Designing a minibinder against a Streptomyces DUF317 protein

The surface that the binder covers is a patch of strands and neighbouring loops, with exposed aromatic and aliphatic side chains among polar and charged ones. It belongs to a DUF317 domain-containing protein from Streptomyces, and the binder is an 86-residue chain with three helices. Nothing here was tested at the bench: the structures and all effects on binding are a model's predictions.

Target sequence: MSTMTAQMSSDGGPWRLYVVLYGETEWPTFRWELPGPVPTGAERRAVLDLLGYEVAPGAAWSWSEDSRDPDDDATATILIAAVGVRPISEGR

Starting binder: SLPYLYRLRRKLEKHLRRLKREGRSEDEIELAENLIDLLEMVIGVVEYYEERGEEESEDEYERIMPALLAIRYQFKKQIREWRASQ

Folding the sequences together gives this model.
Amino acid sequence: MSTMTAQMSSDGGPWRLYVVLYGETEWPTFRWELPGPVPTGAERRAVLDLLGYEVAPGAAWSWSEDSRDPDDDATATILIAAVGVRPISEGR
Amino acid sequence: SLPYLYRLRRKLEKHLRRLKREGRSEDEIELAENLIDLLEMVIGVVEYYEERGEEESEDEYERIMPALLAIRYQFKKQIREWRASQ
């Protein structure tokens, strides 16, 4: 069973969560409607389930930061969380 | 910007060559190759708009920004892991 990566990110606006699919131009994505606090673990799992995925066994969310302009750290901070995921599989 | 993206491509290509030279796992090498492929897509989109003197549409921005963030996140992670193994 292949493990993929899901990411959740925000630049201070609404959060979005997406599953990274190399070789595809469109990725499963959910966008929260309004800016707000970091989605809870339960909220993230619910969104992943809606997208057809689950957190892989033993995987944990990992956090990182970036700048909107990677060459200018005075630009908006982007927060990124990532986790190993797998497709929801029946009876596996 | 294009100059930044070209620099990132060079860094990823050097990193991929290093992974191969050191005999790193096939999974690590495949990921680095996937990141380069994804970056080529991002570069292609940005080059298209730069040549026309236009800005990316909201739809194109919504596509390329997650891709760029994924590339940067995974590349930083691979660099961290490589350094930790030295």

Each mutant is compared with the template, the best design up to that point. Mutations are always in the binder, and target residues are identified as such.

What happens with Y4→N, N34→I and L38→W together? Y4 in helix 1 rests on target P70, while in helix 2 N34 meets target Y22 and L38 meets target Y22 and W27. The mutant is expected to be a much weaker binder. It has no reliable modelled placement, so new contacts cannot be read. Losing the tyrosine ring or crowding helix 2 could each contribute.

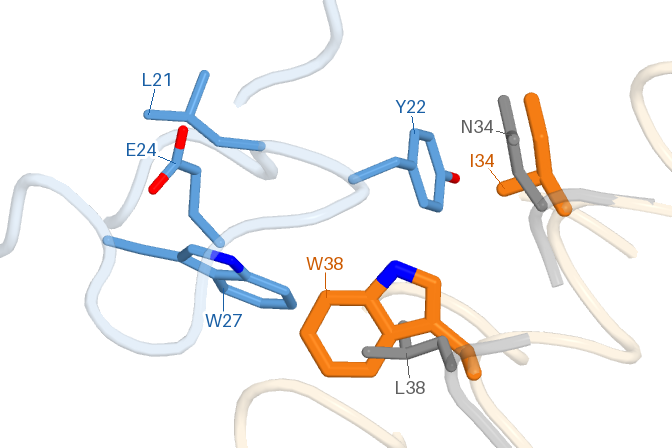
L38→W and N34→I, laid onto the template's pose near target Y22 and W27, with old side chains gray, new ones orange and target residues blue. Throughout, dashed lines are the polar contacts of just the one model drawn; the discussion ignores those that don't recur across predictions.

How does L38→W fare alongside Y4→E and E62→Y? Besides the packing of Y4 and L38, this alters E62 in helix 3, which forms salt bridges with target R16 and R31. The combination is predicted to impair binding severely, and again the binder's position is uncertain. Both mutants replace Y4 and enlarge L38, but neither separates those effects.

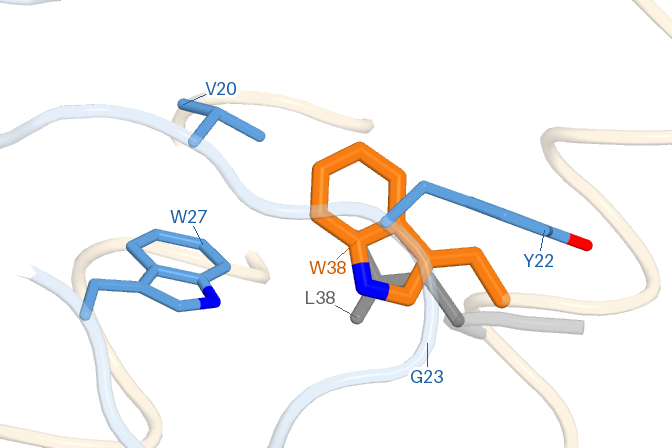
L38→W with target V20, Y22, G23 and W27.

Can E56→P matter, in a binder loop where the glutamate has no lasting contact with the target? It is predicted to improve binding, and P56 joins the template. The proline makes no steady contact either, so the interface offers no explanation. Proline restricts the backbone and may steady the turn between helices 2 and 3.

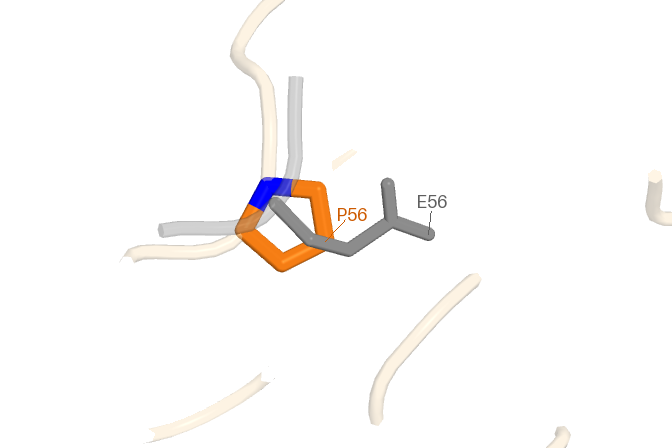
E56→P, with no target residue close enough to draw.

What about the conservative pair E50→D and K76→R? E50 in helix 2 has no steady partner on the target, and K76 in helix 3 pairs with target D66. Predicted binding is about the same, and the template stays. R76 keeps the salt bridge and D50 remains out of contact, with some shifts elsewhere along helix 3. Either positive side chain seems to serve at 76.

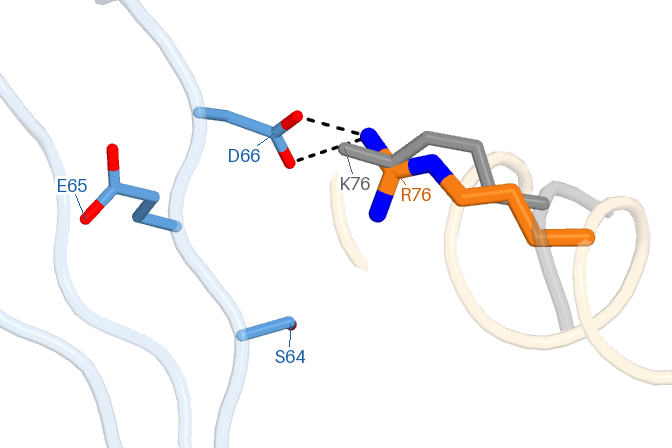
K76→R with target S64, E65 and D66.

What does R7→H do in helix 1, where the arginine forms a salt bridge with target D71? This mutant is expected to be a weaker binder. H7 has no steady contact with the target. Histidine is shorter and mostly uncharged, so the lost charge pair is the likely cost.

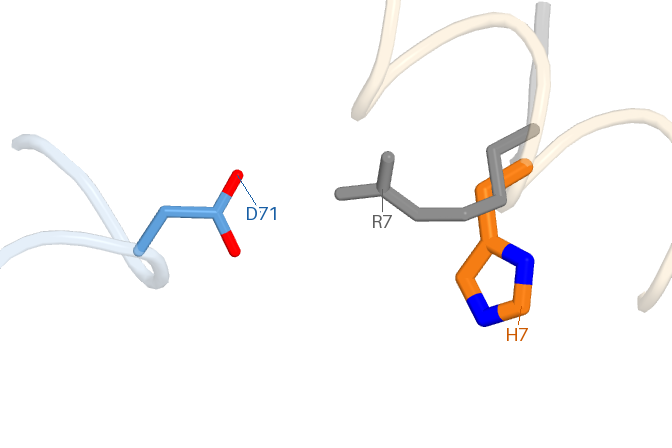
R7→H with target D71.

Suppose R7→Y is combined with A70→H? R7 pairs with target D71, while A70 in helix 3 only grazes target Q7, V20 and W27. The prediction is essentially unchanged, and neither mutation is kept. Y7 loses the salt bridge, but H70 lies against target T5, Q7, V20 and Y22, hydrogen bonding to Q7 and Y22. Binder L38 slips off target Y22. The histidine's gains may offset these losses, though it is not tested alone.

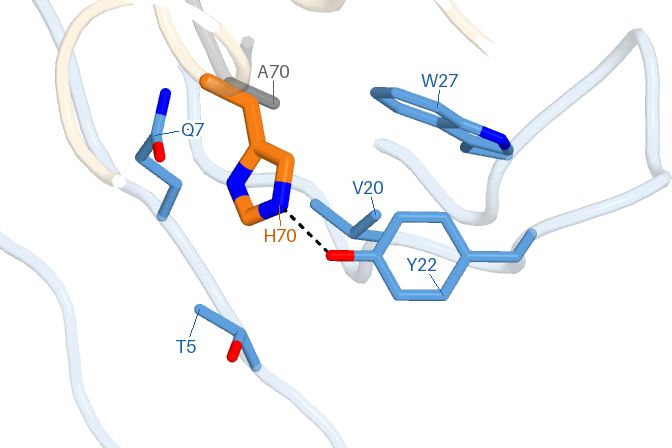
A70→H with target T5, Q7, V20, Y22 and W27.

Does Q74→E make a difference, given that this helix 3 glutamine only brushes target T5, Q7 and Y22? The mutant is expected to be a stronger binder and becomes the template, carrying P56 and E74. The glutamate remains at the fringe of target T5 and Y22, so contacts do not explain the gain. Its charge might suit the nearby basic residues of its own helix.

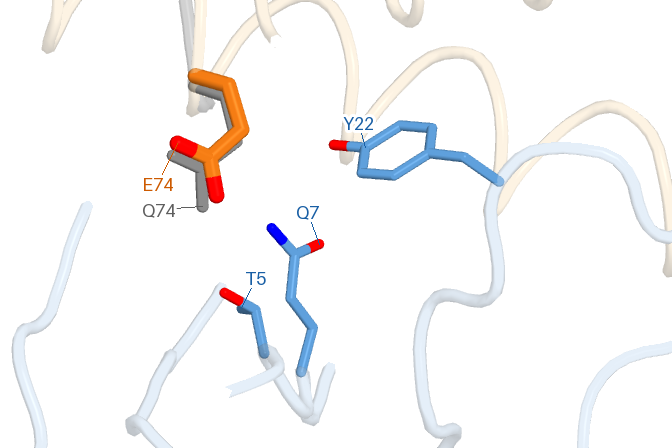
Q74→E with target T5, Q7 and Y22.

What follows from L69→W and R72→G in helix 3? L69 sits on target I78 and I80, while R72 lies along target D66 and P70 and forms a salt bridge with that aspartate. The pair is predicted to impair binding. W69 keeps the isoleucines and reaches target S9 and R68, but G72 loses the arginine's contacts and binder P66 leaves target W27. The missing salt bridge, glycine's poor helix propensity or tryptophan's bulk could be responsible.

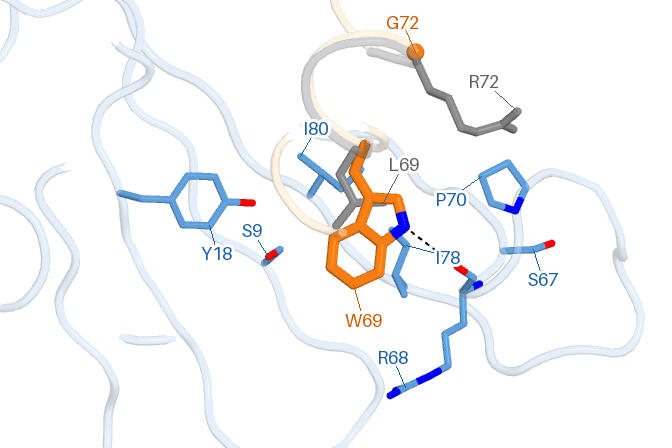
L69→W and R72→G with target S9, R68, P70, I78 and I80.

How do N34→F, R63→T and K76→R work together? N34 rests on target Y22. In helix 3 of this template, R63 skims target T25, and K76 skims target S64, E65 and D66. A far weaker binder is expected. R76 pairs with target D66, and T63 makes no steady contact. F34 covers target Y22 and G23, but binder L35 and L38 lose Y22 and binder P66 loses target W27. The ring may displace its neighbours.

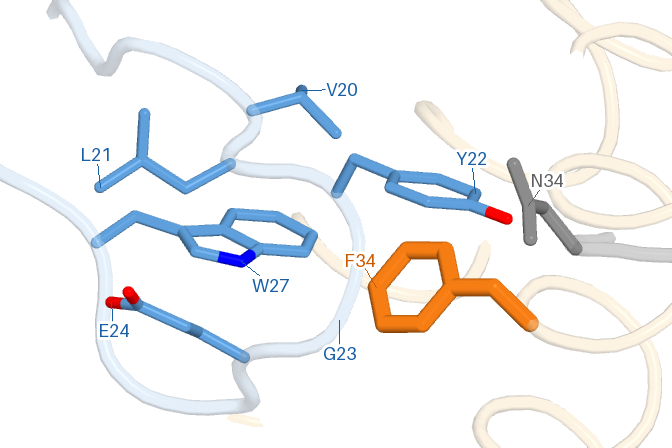
N34→F with target Y22, G23, E24 and W27.

What of N34→L alone, which swaps the amide beside target Y22 for a hydrocarbon of similar size? It is predicted to impair binding greatly. L34 still touches Y22, and binder A70 and Y73 even gain contacts with target V20 and S62 respectively, so the contacts do not account for the drop. Position 34 is sensitive in its own right, perhaps because it needs a polar group.

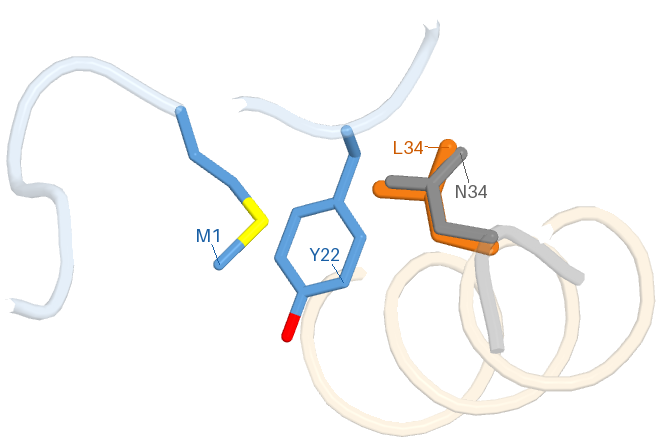
N34→L with target M1 and Y22.

What happens when Y4→F accompanies E74→Q? Y4 lies on target P70, and E74 is at the edge of target T5 and Y22. The expected result is a weaker binder. F4 keeps the proline contact, and Q74 stays peripheral. Undoing the earlier gain at 74 could be explanation enough, so the value of the tyrosine hydroxyl remains open.

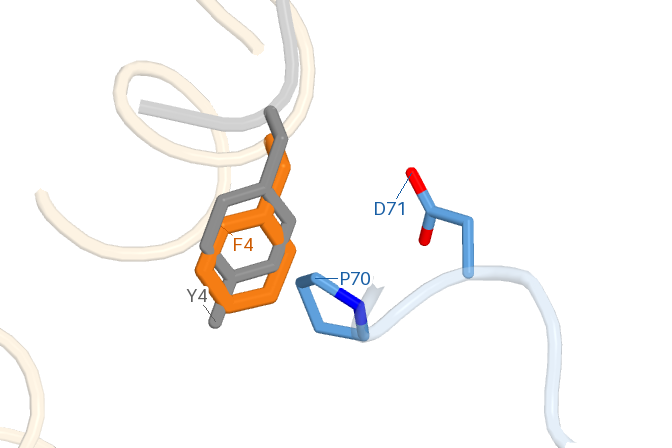
Y4→F with target P70 and D71.

How does Y73→M fare, replacing the helix 3 ring that lies over target S64 and A82? The mutation is predicted to impair binding, although M73 retains these partners and adds target I80. A flat, rigid ring with a hydroxyl may suit this serine-bearing strand better than a flexible, nonpolar chain.

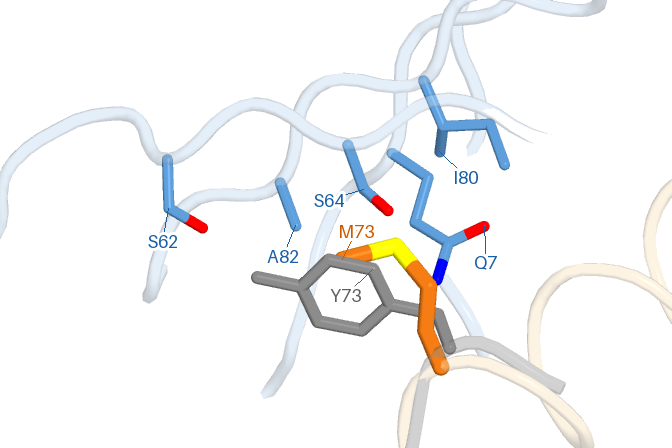
Y73→M with target S62, S64, I80 and A82.

What comes of L31→F, N34→F and E58→D? L31 and N34 both meet target Y22 from helix 2, while E58 in helix 3 has no steady target contact. This is expected to be a much weaker binder. Both phenylalanines touch Y22, F34 also reaches target G23, and D58 stays clear. As in the other F34 mutant, binder L35 and L38 lose target Y22 and binder P66 loses target W27, which casts suspicion on the shared mutation.

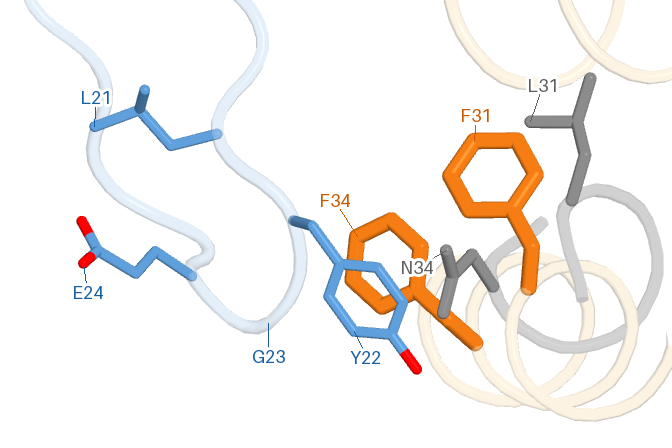
L31→F and N34→F with target L21, Y22, G23 and E24.

What is the effect of E62→Q, which removes the charge paired with target R16 and R31? Predicted binding hardly moves, and the template keeps E62. Q62 lies against R16 and hydrogen bonds to it. Exposed salt bridges often contribute little net energy, so a neutral polar partner may be sufficient.

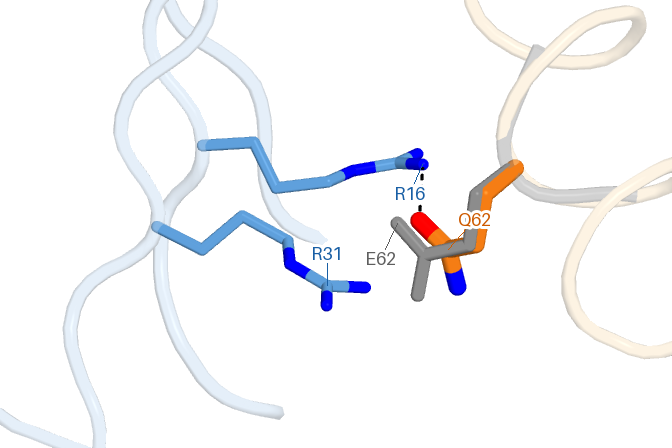
E62→Q with target R16 and R31.

And E62→M with E74→I? The first glutamate pairs with target R16 and R31, and the second lightly touches target T5 and Y22. Together these mutations are predicted to impair binding. M62 rests on R16 without a polar bond, and I74 rests on T5. Binder L38 loses target Y22, and binder R72 loses target P70. Either site may prefer a polar side chain, but their effects cannot be separated.

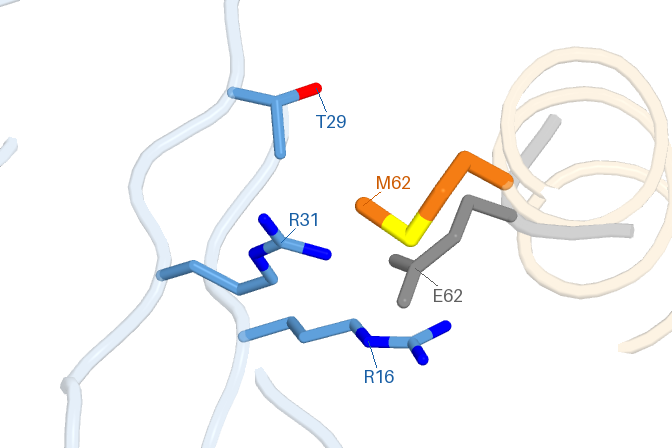
E62→M with target R16, T29 and R31.

What results from N34→Y, R63→H and A70→I? N34 contacts target Y22, R63 grazes target T25, and A70 grazes target Q7, V20 and W27. The mutant is expected to be a far weaker binder. Y34 meets target Y22 and G23 and hydrogen bonds to the backbone of target E24. H63 stays marginal, while I70 settles against target Q7, Y18, V20 and W27. However, binder L35 and L38 again lose Y22, and binder E62 loses its salt bridge to target R16. A large ring at 34 probably crowds helix 2, even with a hydroxyl.

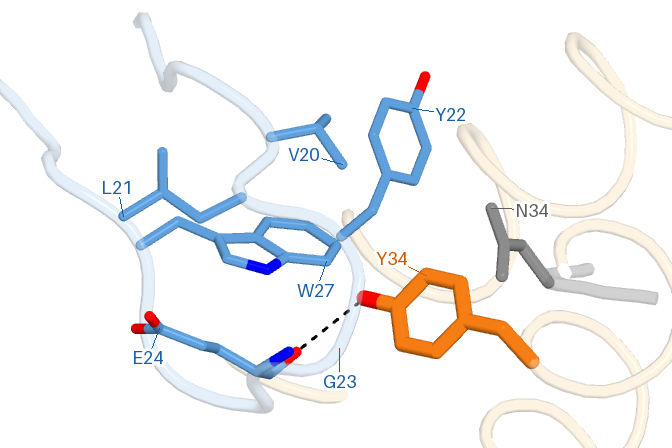
N34→Y with target Y22, G23, E24 and W27.

How about N34→H with P66→N? N34 sits on target Y22, and P66, within helix 3, on target Y18 and W27. The pair is predicted to improve binding, and both enter the template. H34 keeps Y22. N66 keeps the proline's aromatic partners and adds a hydrogen bond to target R16, while binder M41 gains target G23 and E24. Histidine may be compact and polar enough for 34, and removing proline may relax helix 3, but neither can be credited alone.

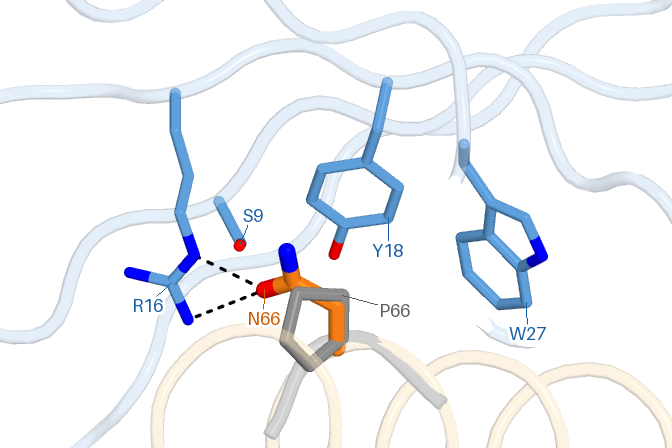
P66→N with target S9, R16, Y18 and W27.

What do M41→L, E55→P and M65→R bring? M41 in helix 2 lies on target G23 and E24, loop residue E55 has no steady target contact, and M65 in helix 3 brushes target R68 and I78. A stronger binder is expected, and all three are kept. L41 holds the same partners, P55 stays out of contact, and R65 skims target S9, S10, D11 and I78. Binder R63 settles on target T25, while binder N66 loses target R16. These shifts explain little, though a stiffer loop or a positive charge near D11 might help.

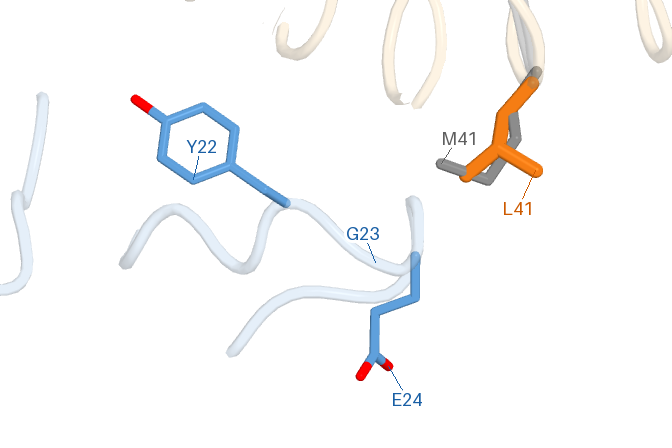
M41→L with target Y22, G23 and E24.

This mutant is the best design overall, carrying N34→H, M41→L, E55→P, E56→P, M65→R, P66→N and Q74→E. It is expected to be a much stronger binder than the starting design, and its interface is modelled with confidence.

Final binder: SLPYLYRLRRKLEKHLRRLKREGRSEDEIELAEHLIDLLELVIGVVEYYEERGEPPSEDEYERIRNALLAIRYEFKKQIREWRASQ

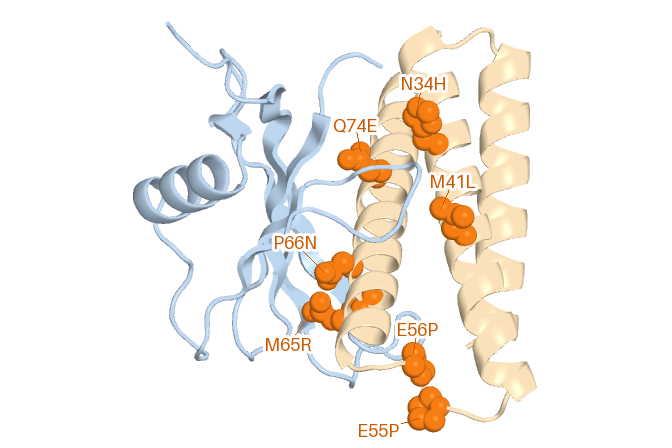
The final complex, with the target pale blue, the binder pale orange and side chains that differ from the start as orange spheres.

The predictions favor a binder that surrounds target Y22 with leucines at 31, 35 and 38 and a compact polar residue at 34, either asparagine or, together with N66, histidine. Binder L38, N66, A67 and A70 cover target W27, and L41 rests on target G23 and E24. Across the strands, the favored design places L69 on target I78 and the ring of Y73 over target S64 and A82.

Around this core, the predictions favor binder Y4 on target P70, R7 opposite target D71, R72 opposite target D66, and glutamate or glutamine at 62 facing target R16. Binder R63 also pairs with target E26. Glutamate at 74 and proline at 56 help without any clear new contact. Avoid leucine or large aromatic rings at 34, histidine at 7 and methionine at 73, and be wary of tryptophan at 38 and glycine at 72, which appear only in combinations predicted to weaken binding.